A tryptophan on a helix marks one side of the binding site on this target, a tRNA-specific adenosine deaminase from Betaproteobacteria. The site runs across helices to a neighbouring strand, and the binder is a nanobody. All structures and binding effects here are inferred by computation, and none is measured.

Target sequence: MTRPHDEWAMRLALDQAQNAWLAGEVPVGAVILYQGQVLATGYNRPITTHDPTAHAEIVALRHAAALKSNYRLPDCELFVTLEPCAMCAMALMHARFSRIVYATPDPKTGAAGSVVDLFAQPLLNHHTQIEGGVLADPAARLLRDFFAERRAQARERRALRSGQAAPIPVGEAIELHDGPFEPSKEHP

Starting nanobody: EVQLVESGGGLVQPGGSLRLSCAASGFLFRYYIMSWVRQAPGKGLEWIGRINGFGLISYNPSLESLVTISRDNSKNTLYLQMNSLRAEDTATYYCARERMLPGPLKYVIDYWGQGTTVTVSS

Structure prediction before any mutation:
């Protein structure tokens, strides 16, 4: 059942997906909540980390488990912008999450109903609930826009023959927290 | 190239209102977190608030009753509406682009505008 703050958490996961986009990765983001508060976040990064397991869910899971000093996270909820693949589905069930929420289905590799439904297998899934559809349209649009931009960049690169496409620029970072700002002097 | 260009600053009387704009270009504005930050003369930076591309707005609690942040993704524009202005609201106001870091809930500014100056004076 969709809860009042599921969209809030999924919007945060979509912000994490922005980090993947900036790194040239498929824009998938994840957020893990504990007692209604953000415990850990992650974004898709298998290319930049040379790690085929570095999906948003796995990155967030590893961080949450380290913070809790436990590989089981039974009182945690995970929000991810794309339906988990089979690798992530099994990892999330091993972590014993109470609830997983995804935004948009993944017709190519989704393991929560699109290609296979590992969560529907009672010998594999003892108590993890899974739901989809929260902010599905914005998440699907983000993925479509990413691939459209990548196709346009590829055409432009071939036309120029120089390969002079710049990396995504990153300015000077000033660390901020949500809410009141601790003073920092780093700005242009 | 990323550009953030603020406008709408100027002189305003105490009690007045002002709407600042920030025109963005060179990136896919719709999906980025945008924020406003100000710096009064001789003071440090004061974060005003942020709005993400998916409808989440957060404000500095001390300013929440005085400001409204909005965006128009079709025009690539960020707005700051300020009301009931006081002399202490005199500052340079910056449009900023943010991203959320992985881990605990943290944000960083990865690009700044040049700022627009607001002076509240009789």
């Amino acid at each position: 059942m969709t809860r009042p703050h599921d969209e809030w958490a999924m919007r945060l996961a979509l912000d994490q997906a922005q980090n993947a986009w900036l790194a040239g990765e498929v824009p998938v983001g994840a957020v893990i909540l504990y007692q209604g508060q953000v415990l850990a976040t992650g974004y898709n990064r298998p290319i930049t980390t040379h790690d085929p397991t570095a999906h948003a869910e796995i990155v967030a899971l590893r961080h949450a488990a380290a913070l809790k000093s436990n590989y089981r996270l039974p009182d945690c909820e995970l929000f991810v912008t794309l339906e988990p693949c089979a690798m992530c589905a099994m990892a999330l069930m091993h972590a014993r999450f109470s609830r997983i929420v995804y935004a948009t289905p993944d017709p190519k590799t989704g393991a929560a109903g699109s290609v296979v439904d590992l969560f529907a297998q009672p010998l594999l899934n003892h108590h993890t609930q899974i739901e989809g559809g929260v902010l599905a349209d914005p998440a699907a649009r983000l993925l479509r826009d990413f691939f459209a931009e990548r196709r346009a960049q590829a055409r432009e690169r071939r036309a120029l023959r120089s390969g002079q496409a710049a990396p995504i620029p990153v300015g000077e970072a000033i660390e901020l927290h949500d809410g009141p700002f601790e003073p920092s002097k780093e700005h242009p | 190239e990323v550009q953030l260009v603020e406008s709408g600053g100027g002189l305003v009387q105490p009690g007045g209102s002002l709407r600042l704009s920030c025109a963005a270009s060179g990136f896919l504005f719709r999906y980025y977190i945008m924020s406003w930050v100000r710096q009064a003369p001789g003071k440090g930076l004061e974060w005003i608030g942020r709005i993400n591309g998916f409808g989440l707005i957060s404000y500095n609690p001390s300013l929440e009753s005085l400001v409204t942040i909005s965006r128009d993704n079709s025009k690539n524009t960020l707005y700051l509406q300020m009301n009931s202005l006081r002399a202490e609201d005199t500052a340079t106001y910056y449009c900023a682009r943010e991203r959320m870091l992985p881990g605990p809930l943290k944000y960083v500014i990865d690009y700044w505008g040049q700022g627009t100056t607001v002076t509240v004076s009789s």

Numbering is sequential along each chain and follows no antibody scheme. At the start, the binder's CDR1 lies against target Trp21 and Leu22, CDR2 meets Asp15, and CDR3 reaches from Leu12 to the strand at Thr41. Each trial modifies the incumbent, the best design so far.

Trial 1 combines Leu28Arg in CDR1, Leu56Ser in CDR2 and Met100Leu in CDR3. Leu28 rests on target Trp21, Leu56 grazes Arg11, and Met100 lies against Leu12, Asp15 and Gln16. Predicted binding is greatly reduced, and the starting design stays. No reliable pose emerges. Replacing two leucines with polar residues may cost nonpolar contact, but the changes cannot be judged separately.

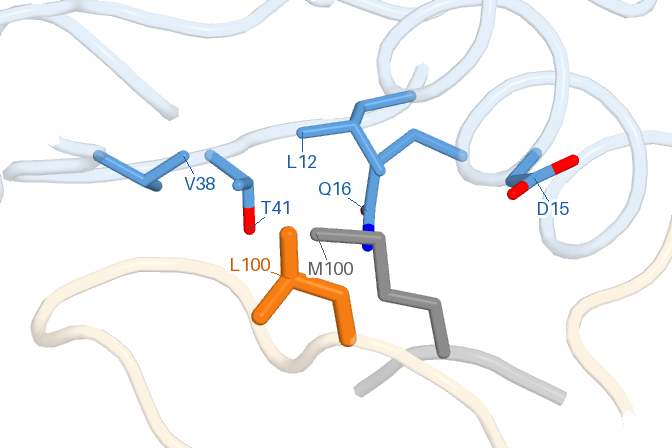
Met100Leu near target Leu12, Asp15 and Gln16, with the old side chain gray, the new one orange and target residues blue. In every panel, a dashed line is a polar contact in that particular model; the discussion ignores those that don't recur across predictions.

Trial 2 makes Leu56Glu alone, where the leucine just reaches target Arg11. Predicted binding is reduced, and the change is dropped. The model cannot place this variant with confidence, so nothing supports the salt bridge that a nearby arginine might suggest.

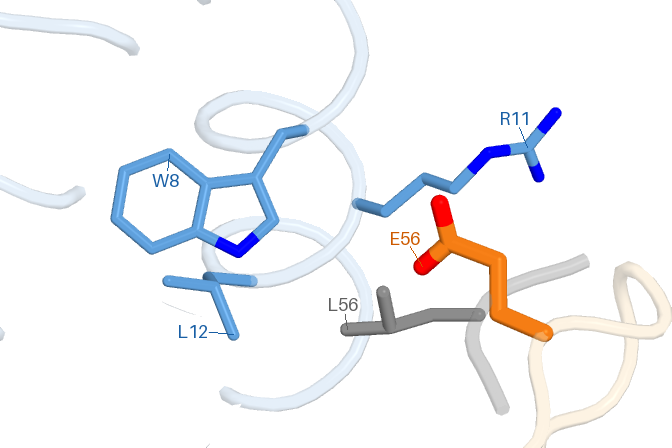
Leu56Glu beside target Trp8, Arg11 and Leu12.

Trial 3 tries Leu56Val at the same light contact with target Arg11. The result is reduced predicted binding, and leucine stays. The pose is again uncertain. Valine is nonpolar but shorter, so reach or shape may matter in this background.

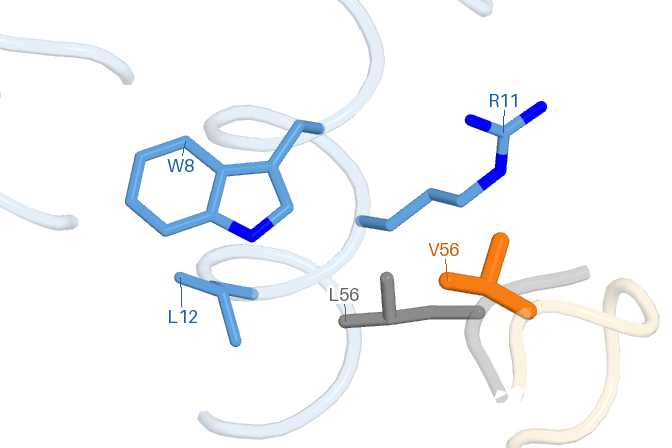
Leu56Val laid onto the incumbent's pose, near target Trp8, Arg11 and Leu12.

Trial 4 makes Tyr32Phe in CDR1, removing the hydroxyl from a ring that leans on target Leu22. Predicted binding is improved, and this becomes the incumbent. The binder shifts so that Phe32 meets both Gln18 and Leu22, while binder Arg99 loses its hydrogen bond to Asn19. A ring with no hydroxyl to satisfy probably settles more easily against this helix.

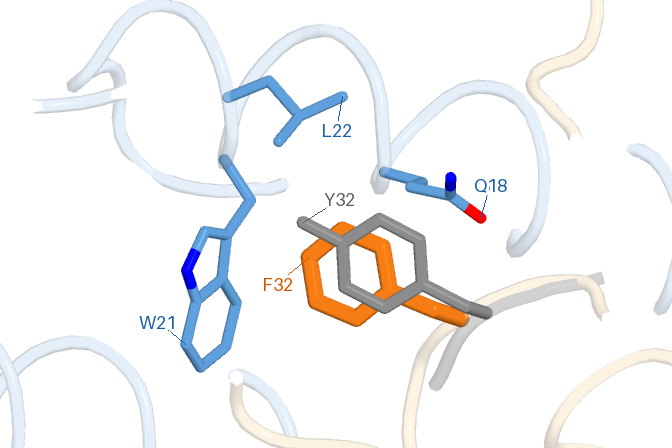
Tyr32Phe with target Gln18, Trp21 and Leu22.

Trial 5 pairs Asn52Asp in CDR2 with Pro104Gly in CDR3. Asn52 hydrogen-bonds to target Asp15 and the backbone of Arg11, and Pro104 has no consistent partner. The pair improves predicted binding and is carried forward. Asp52 now sits near the like-charged Asp15, Gly104 brushes Val38 and Thr41, and binder Met100 picks up contact with Leu12. These contacts do not readily explain the gain, though glycine may let the loop relax against the strand.

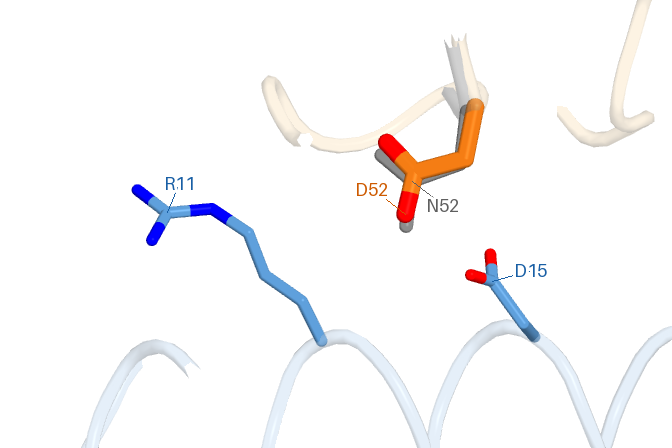
Asn52Asp beside target Arg11 and Asp15.

Trial 6 isolates Met100Leu. The methionine touches target Leu12 and Asp15, and its backbone hydrogen-bonds to Gln16 and Asn19. Predicted binding is improved, so Leu100 joins the incumbent. It keeps the backbone bonds and the Asp15 contact, and its less flexible side chain may be cheaper to hold in place. The loss in trial 1 therefore more likely comes from the other changes.

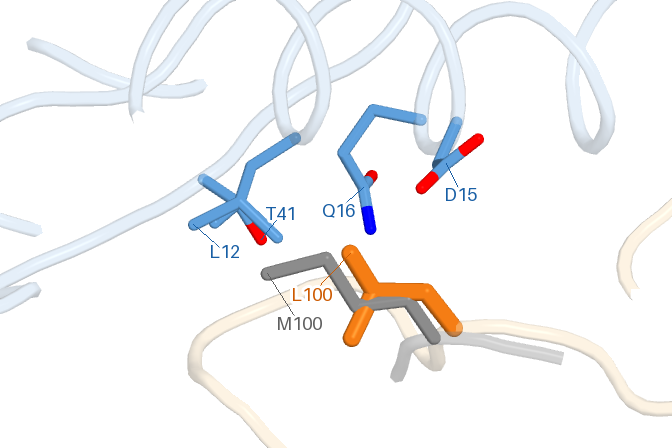
Met100Leu among target Leu12, Asp15, Gln16 and Thr41.

Trial 7 repeats Leu56Val, with the leucine now resting against target Trp8, Arg11 and Leu12. Predicted binding is sharply reduced, and the incumbent stands. Valine retains only Arg11. In the shifted pose, binder Asp52 gains a salt bridge to Arg11 and Phe54 reaches Leu135, but Tyr31 leaves Trp21, Asp52 leaves Asp15, and Phe54 loses a backbone hydrogen bond to Arg11. The losses apparently outweigh the gains here.

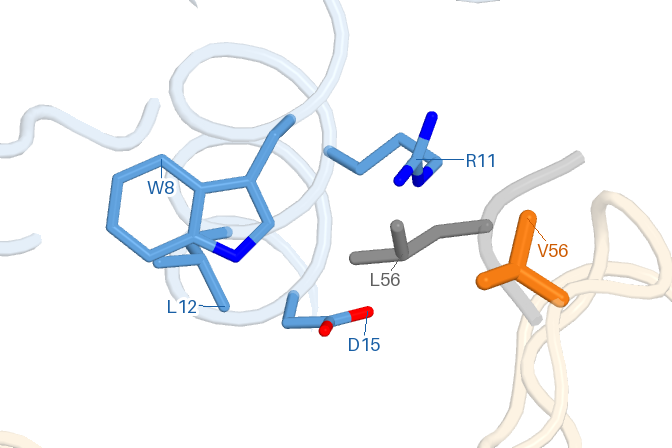
Leu56Val with target Trp8, Arg11, Leu12 and Asp15.

Trial 8 combines Arg30Gln and Tyr31Val in CDR1 with Pro102His in CDR3. Arg30 lies near the like charge of target Arg141, Tyr31 contacts Trp21 and Leu142 and hydrogen-bonds to Asp145, and Pro102 sits against Tyr43. A large reduction in predicted binding follows, and none is kept. There is no dependable pose. Valine's inability to span the tyrosine's contacts is a plausible cause, although the other changes may contribute.

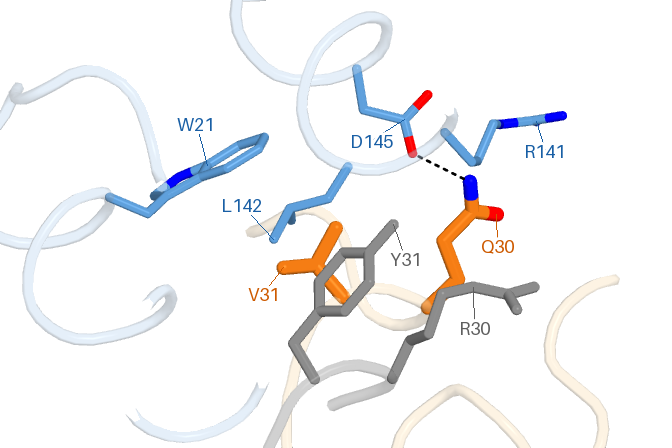
Tyr31Val and Arg30Gln near target Trp21, Arg141, Leu142 and Asp145.

Trial 9 makes Leu28His, Ser58Glu and Arg99Leu, one in each CDR. Leu28 touches target Trp21, Ser58 has no lasting contact, and Arg99 in this incumbent meets Leu22 and hydrogen-bonds to Asn19. Together they improve predicted binding, and all are retained. The binder moves, with His28 against Trp21 and Asp145, Leu99 against Gln18 and Leu22, and Glu58 still free. Binder Phe32 gains Trp21 and Arg97 gains Leu22, while Leu56 loses Trp8. Fuller packing around Trp21 and Leu22 may explain the joint gain.

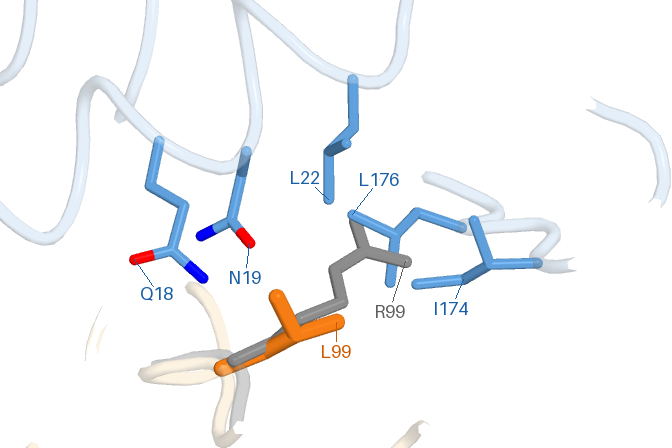
Arg99Leu near target Gln18, Asn19 and Leu22.

Trial 10 pairs Phe32Tyr with Pro102Gly. Phe32 contacts target Gln18, Trp21 and Leu22, and Pro102 rests on Tyr43. Predicted binding is much reduced, and both are discarded. As the pose moves, Tyr32 lacks the Trp21 contact and Gly102 only skims the surface. Binder Tyr31 lets go of Arg141, and Ile33 loses its backbone bond to Gln18. The restored hydroxyl and a looser CDR3 could both be responsible.

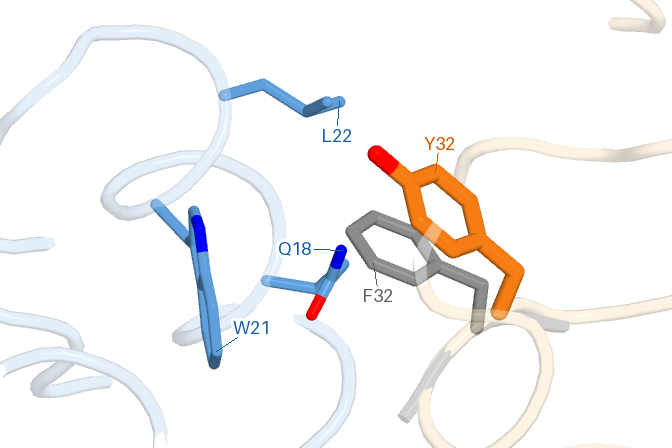
Phe32Tyr with target Gln18, Trp21 and Leu22.

Trial 11 combines Ile33Pro in CDR1 with Gly53Ser and Leu56Val in CDR2. Ile33 touches target Asp15 and makes a backbone hydrogen bond to Gln18, Gly53 has no regular partner, and Leu56 meets Arg11 and Leu12. Predicted binding is improved, giving a new incumbent. Pro33 keeps Asp15 but loses the hydrogen bond, Ser53 makes no stable contact, and Val56 touches only Arg11. Binder Asp52 trades its closeness to Asp15 for a salt bridge with Arg11, His28 hydrogen-bonds to Glu149, and Phe54 reaches Leu135, though Phe32 leaves Trp21.

Leu56Val alone is unfavourable in trials 3 and 7, so its effect seems to depend on its surroundings. The salt bridge and Leu135 contact of trial 7 return here without Tyr31 losing Trp21, perhaps because the accompanying or intervening changes reshape the loops.

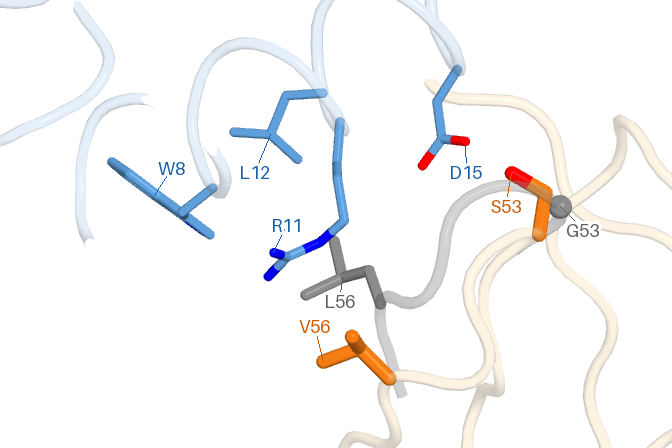
Leu56Val and Gly53Ser near target Trp8, Arg11, Leu12 and Asp15.

Trial 12 makes His28Asp, Phe32Asp and, in CDR3, Leu105Tyr. His28 engages target Trp21 and Glu149, Phe32 meets Gln18 and Leu22, and Leu105 lies against Leu12 and Val38. Predicted binding is heavily reduced, and the set is rejected. No pose is trustworthy. Carboxylates probably suit the nonpolar patch and nearby Glu149 poorly, and tyrosine may crowd the leucine's space.

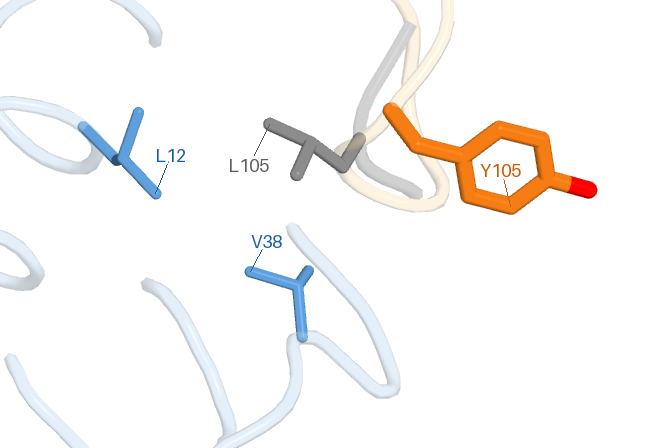
Leu105Tyr laid onto the incumbent's pose, beside target Leu12 and Val38.

Trial 13 reverses a charge with Arg30Glu, where the arginine lies near target Arg141. Predicted binding is essentially unchanged, and Arg30 stays. The pose adjusts, placing Glu30 near Asp145 and giving binder Gly103 a backbone hydrogen bond to His63. With both charges present on this part of the target, the change seems to swap one repulsion for another.

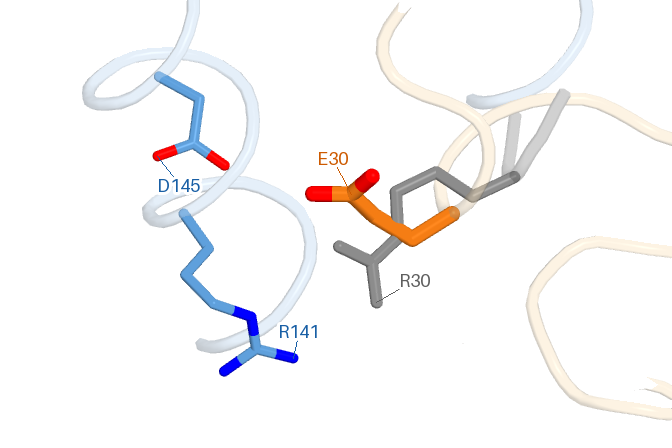
Arg30Glu with target Arg141 and Asp145.

Trial 14 makes Gly103Leu in CDR3. The glycine hydrogen-bonds to target Thr41, including a backbone-to-backbone pairing. Predicted binding is greatly reduced, so glycine remains. Leu103 only grazes Thr41 and His63 in a displaced pose. Binder Leu101 and Gly104 lose their backbone bonds to Thr41 and Leu105 leaves Leu12, although Pro102 gains a bond to Thr41 and Arg30 meets Arg141. A bulky side chain likely prevents the loop from lying close along the strand.

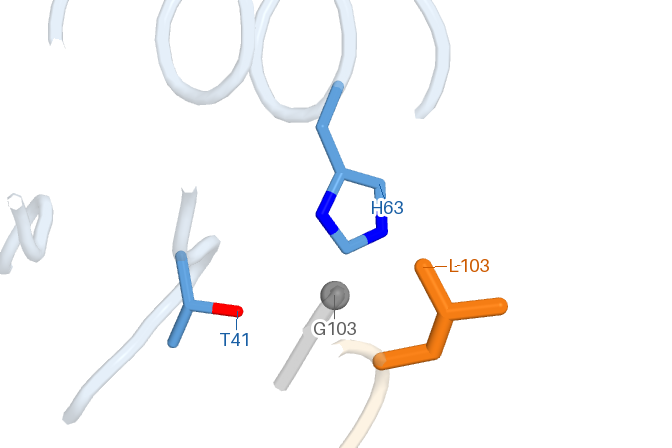
Gly103Leu beside target Thr41 and His63.

Trial 15 combines Arg97Tyr, Gly103Ala and Tyr107Val, all in CDR3. Arg97 touches target Leu22, Gly103 pairs with Thr41, and Tyr107 covers Leu12 and hydrogen-bonds to Asp15. The combination strongly reduces predicted binding and is set aside. Its placement is unresolved. Even alanine may disturb the strand pairing, but valine also removes a ring and a hydroxyl, and no single cause is isolated.

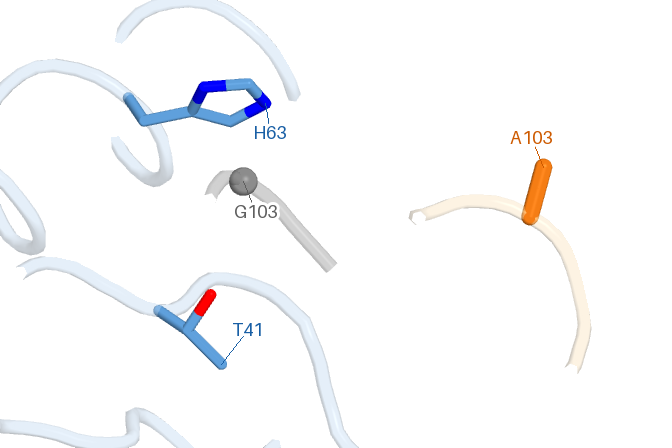
Gly103Ala laid onto the incumbent's pose, near target Thr41 and His63.

Trial 16 makes Phe32Tyr, Pro33Tyr and Arg97Val. Phe32 contacts target Gln18 and Leu22, Pro33 sits on Asp15, and Arg97 also touches Leu22. Predicted binding is reduced by a wide margin, leaving the incumbent in place. Without a credible pose the cause is uncertain, though the result agrees with the preference for phenylalanine in trial 4, and Tyr33 may be too large.

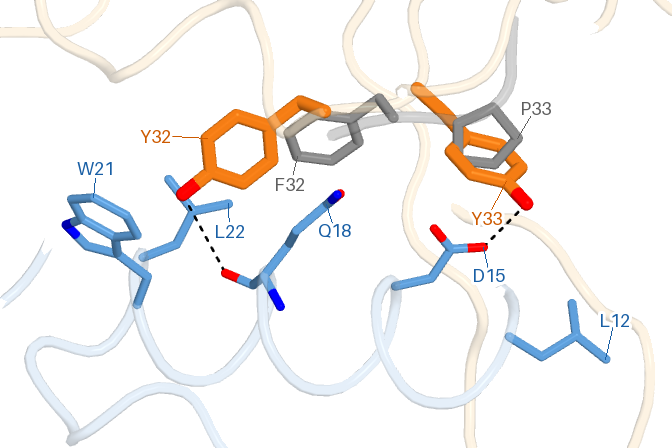
Phe32Tyr and Pro33Tyr near target Asp15, Gln18, Trp21 and Leu22.

Trial 17 makes Gly104Ser, at a glycine whose backbone hydrogen-bonds to target Thr41. This reduces predicted binding, and glycine is kept. The binder shifts, and Ser104 scarcely reaches Thr41. Binder Leu100 gains contact with Gln16, but Leu101 loses its bond to Thr41 and Gly103 its backbone pairing. Since glycine also replaces proline in the favourable pair of trial 5, this position may need a backbone shape that glycine adopts most easily.

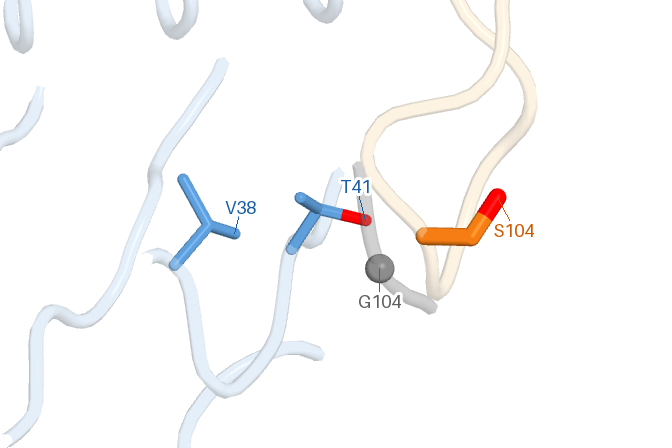
Gly104Ser beside target Val38 and Thr41.

The best design overall is the incumbent from trial 11, with greatly improved predicted binding over the start and a confidently modelled interface. It carries Leu28His, Tyr32Phe, Ile33Pro, Asn52Asp, Gly53Ser, Leu56Val, Ser58Glu, Arg99Leu, Met100Leu and Pro104Gly.

Final nanobody: EVQLVESGGGLVQPGGSLRLSCAASGFHFRYFPMSWVRQAPGKGLEWIGRIDSFGVIEYNPSLESLVTISRDNSKNTLYLQMNSLRAEDTATYYCARELLLPGGLKYVIDYWGQGTTVTVSS

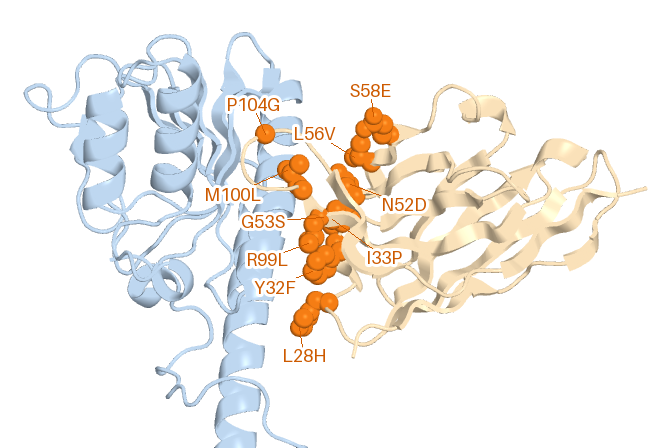
The whole final complex, with the target pale blue, the binder pale orange and side chains that differ from the start as orange spheres.

The predictions favour a binder that covers target Trp21 and Leu22 with rings and nonpolar side chains. Binder His28 and Tyr31 meet the tryptophan while hydrogen-bonding to Glu149 and Asp145, respectively, and Phe32, Arg97 and Leu99 meet the leucine. Along the same helix, binder Leu100, Leu105 and Tyr107 cover Leu12, with the tyrosine also bonding to Asp15. Target Arg11 takes an acid at binder position 52 and nonpolar packing from Phe54 and Val56. Of the retained changes, only Phe32 and Leu100 show their benefit individually, and valine at 56 is favoured only in combination.

At the strand, the predictions favour backbone hydrogen bonds to target Thr41, with binder Pro102 against Tyr43 and glycines at 103 and 104. Reversing the charge at binder position 30 offers no predicted gain. The models argue against adding side chains at 103 or 104, restoring the hydroxyl at 32 or changing 56 on its own, and, less directly, against replacing the CDR1 rings with small or acidic residues.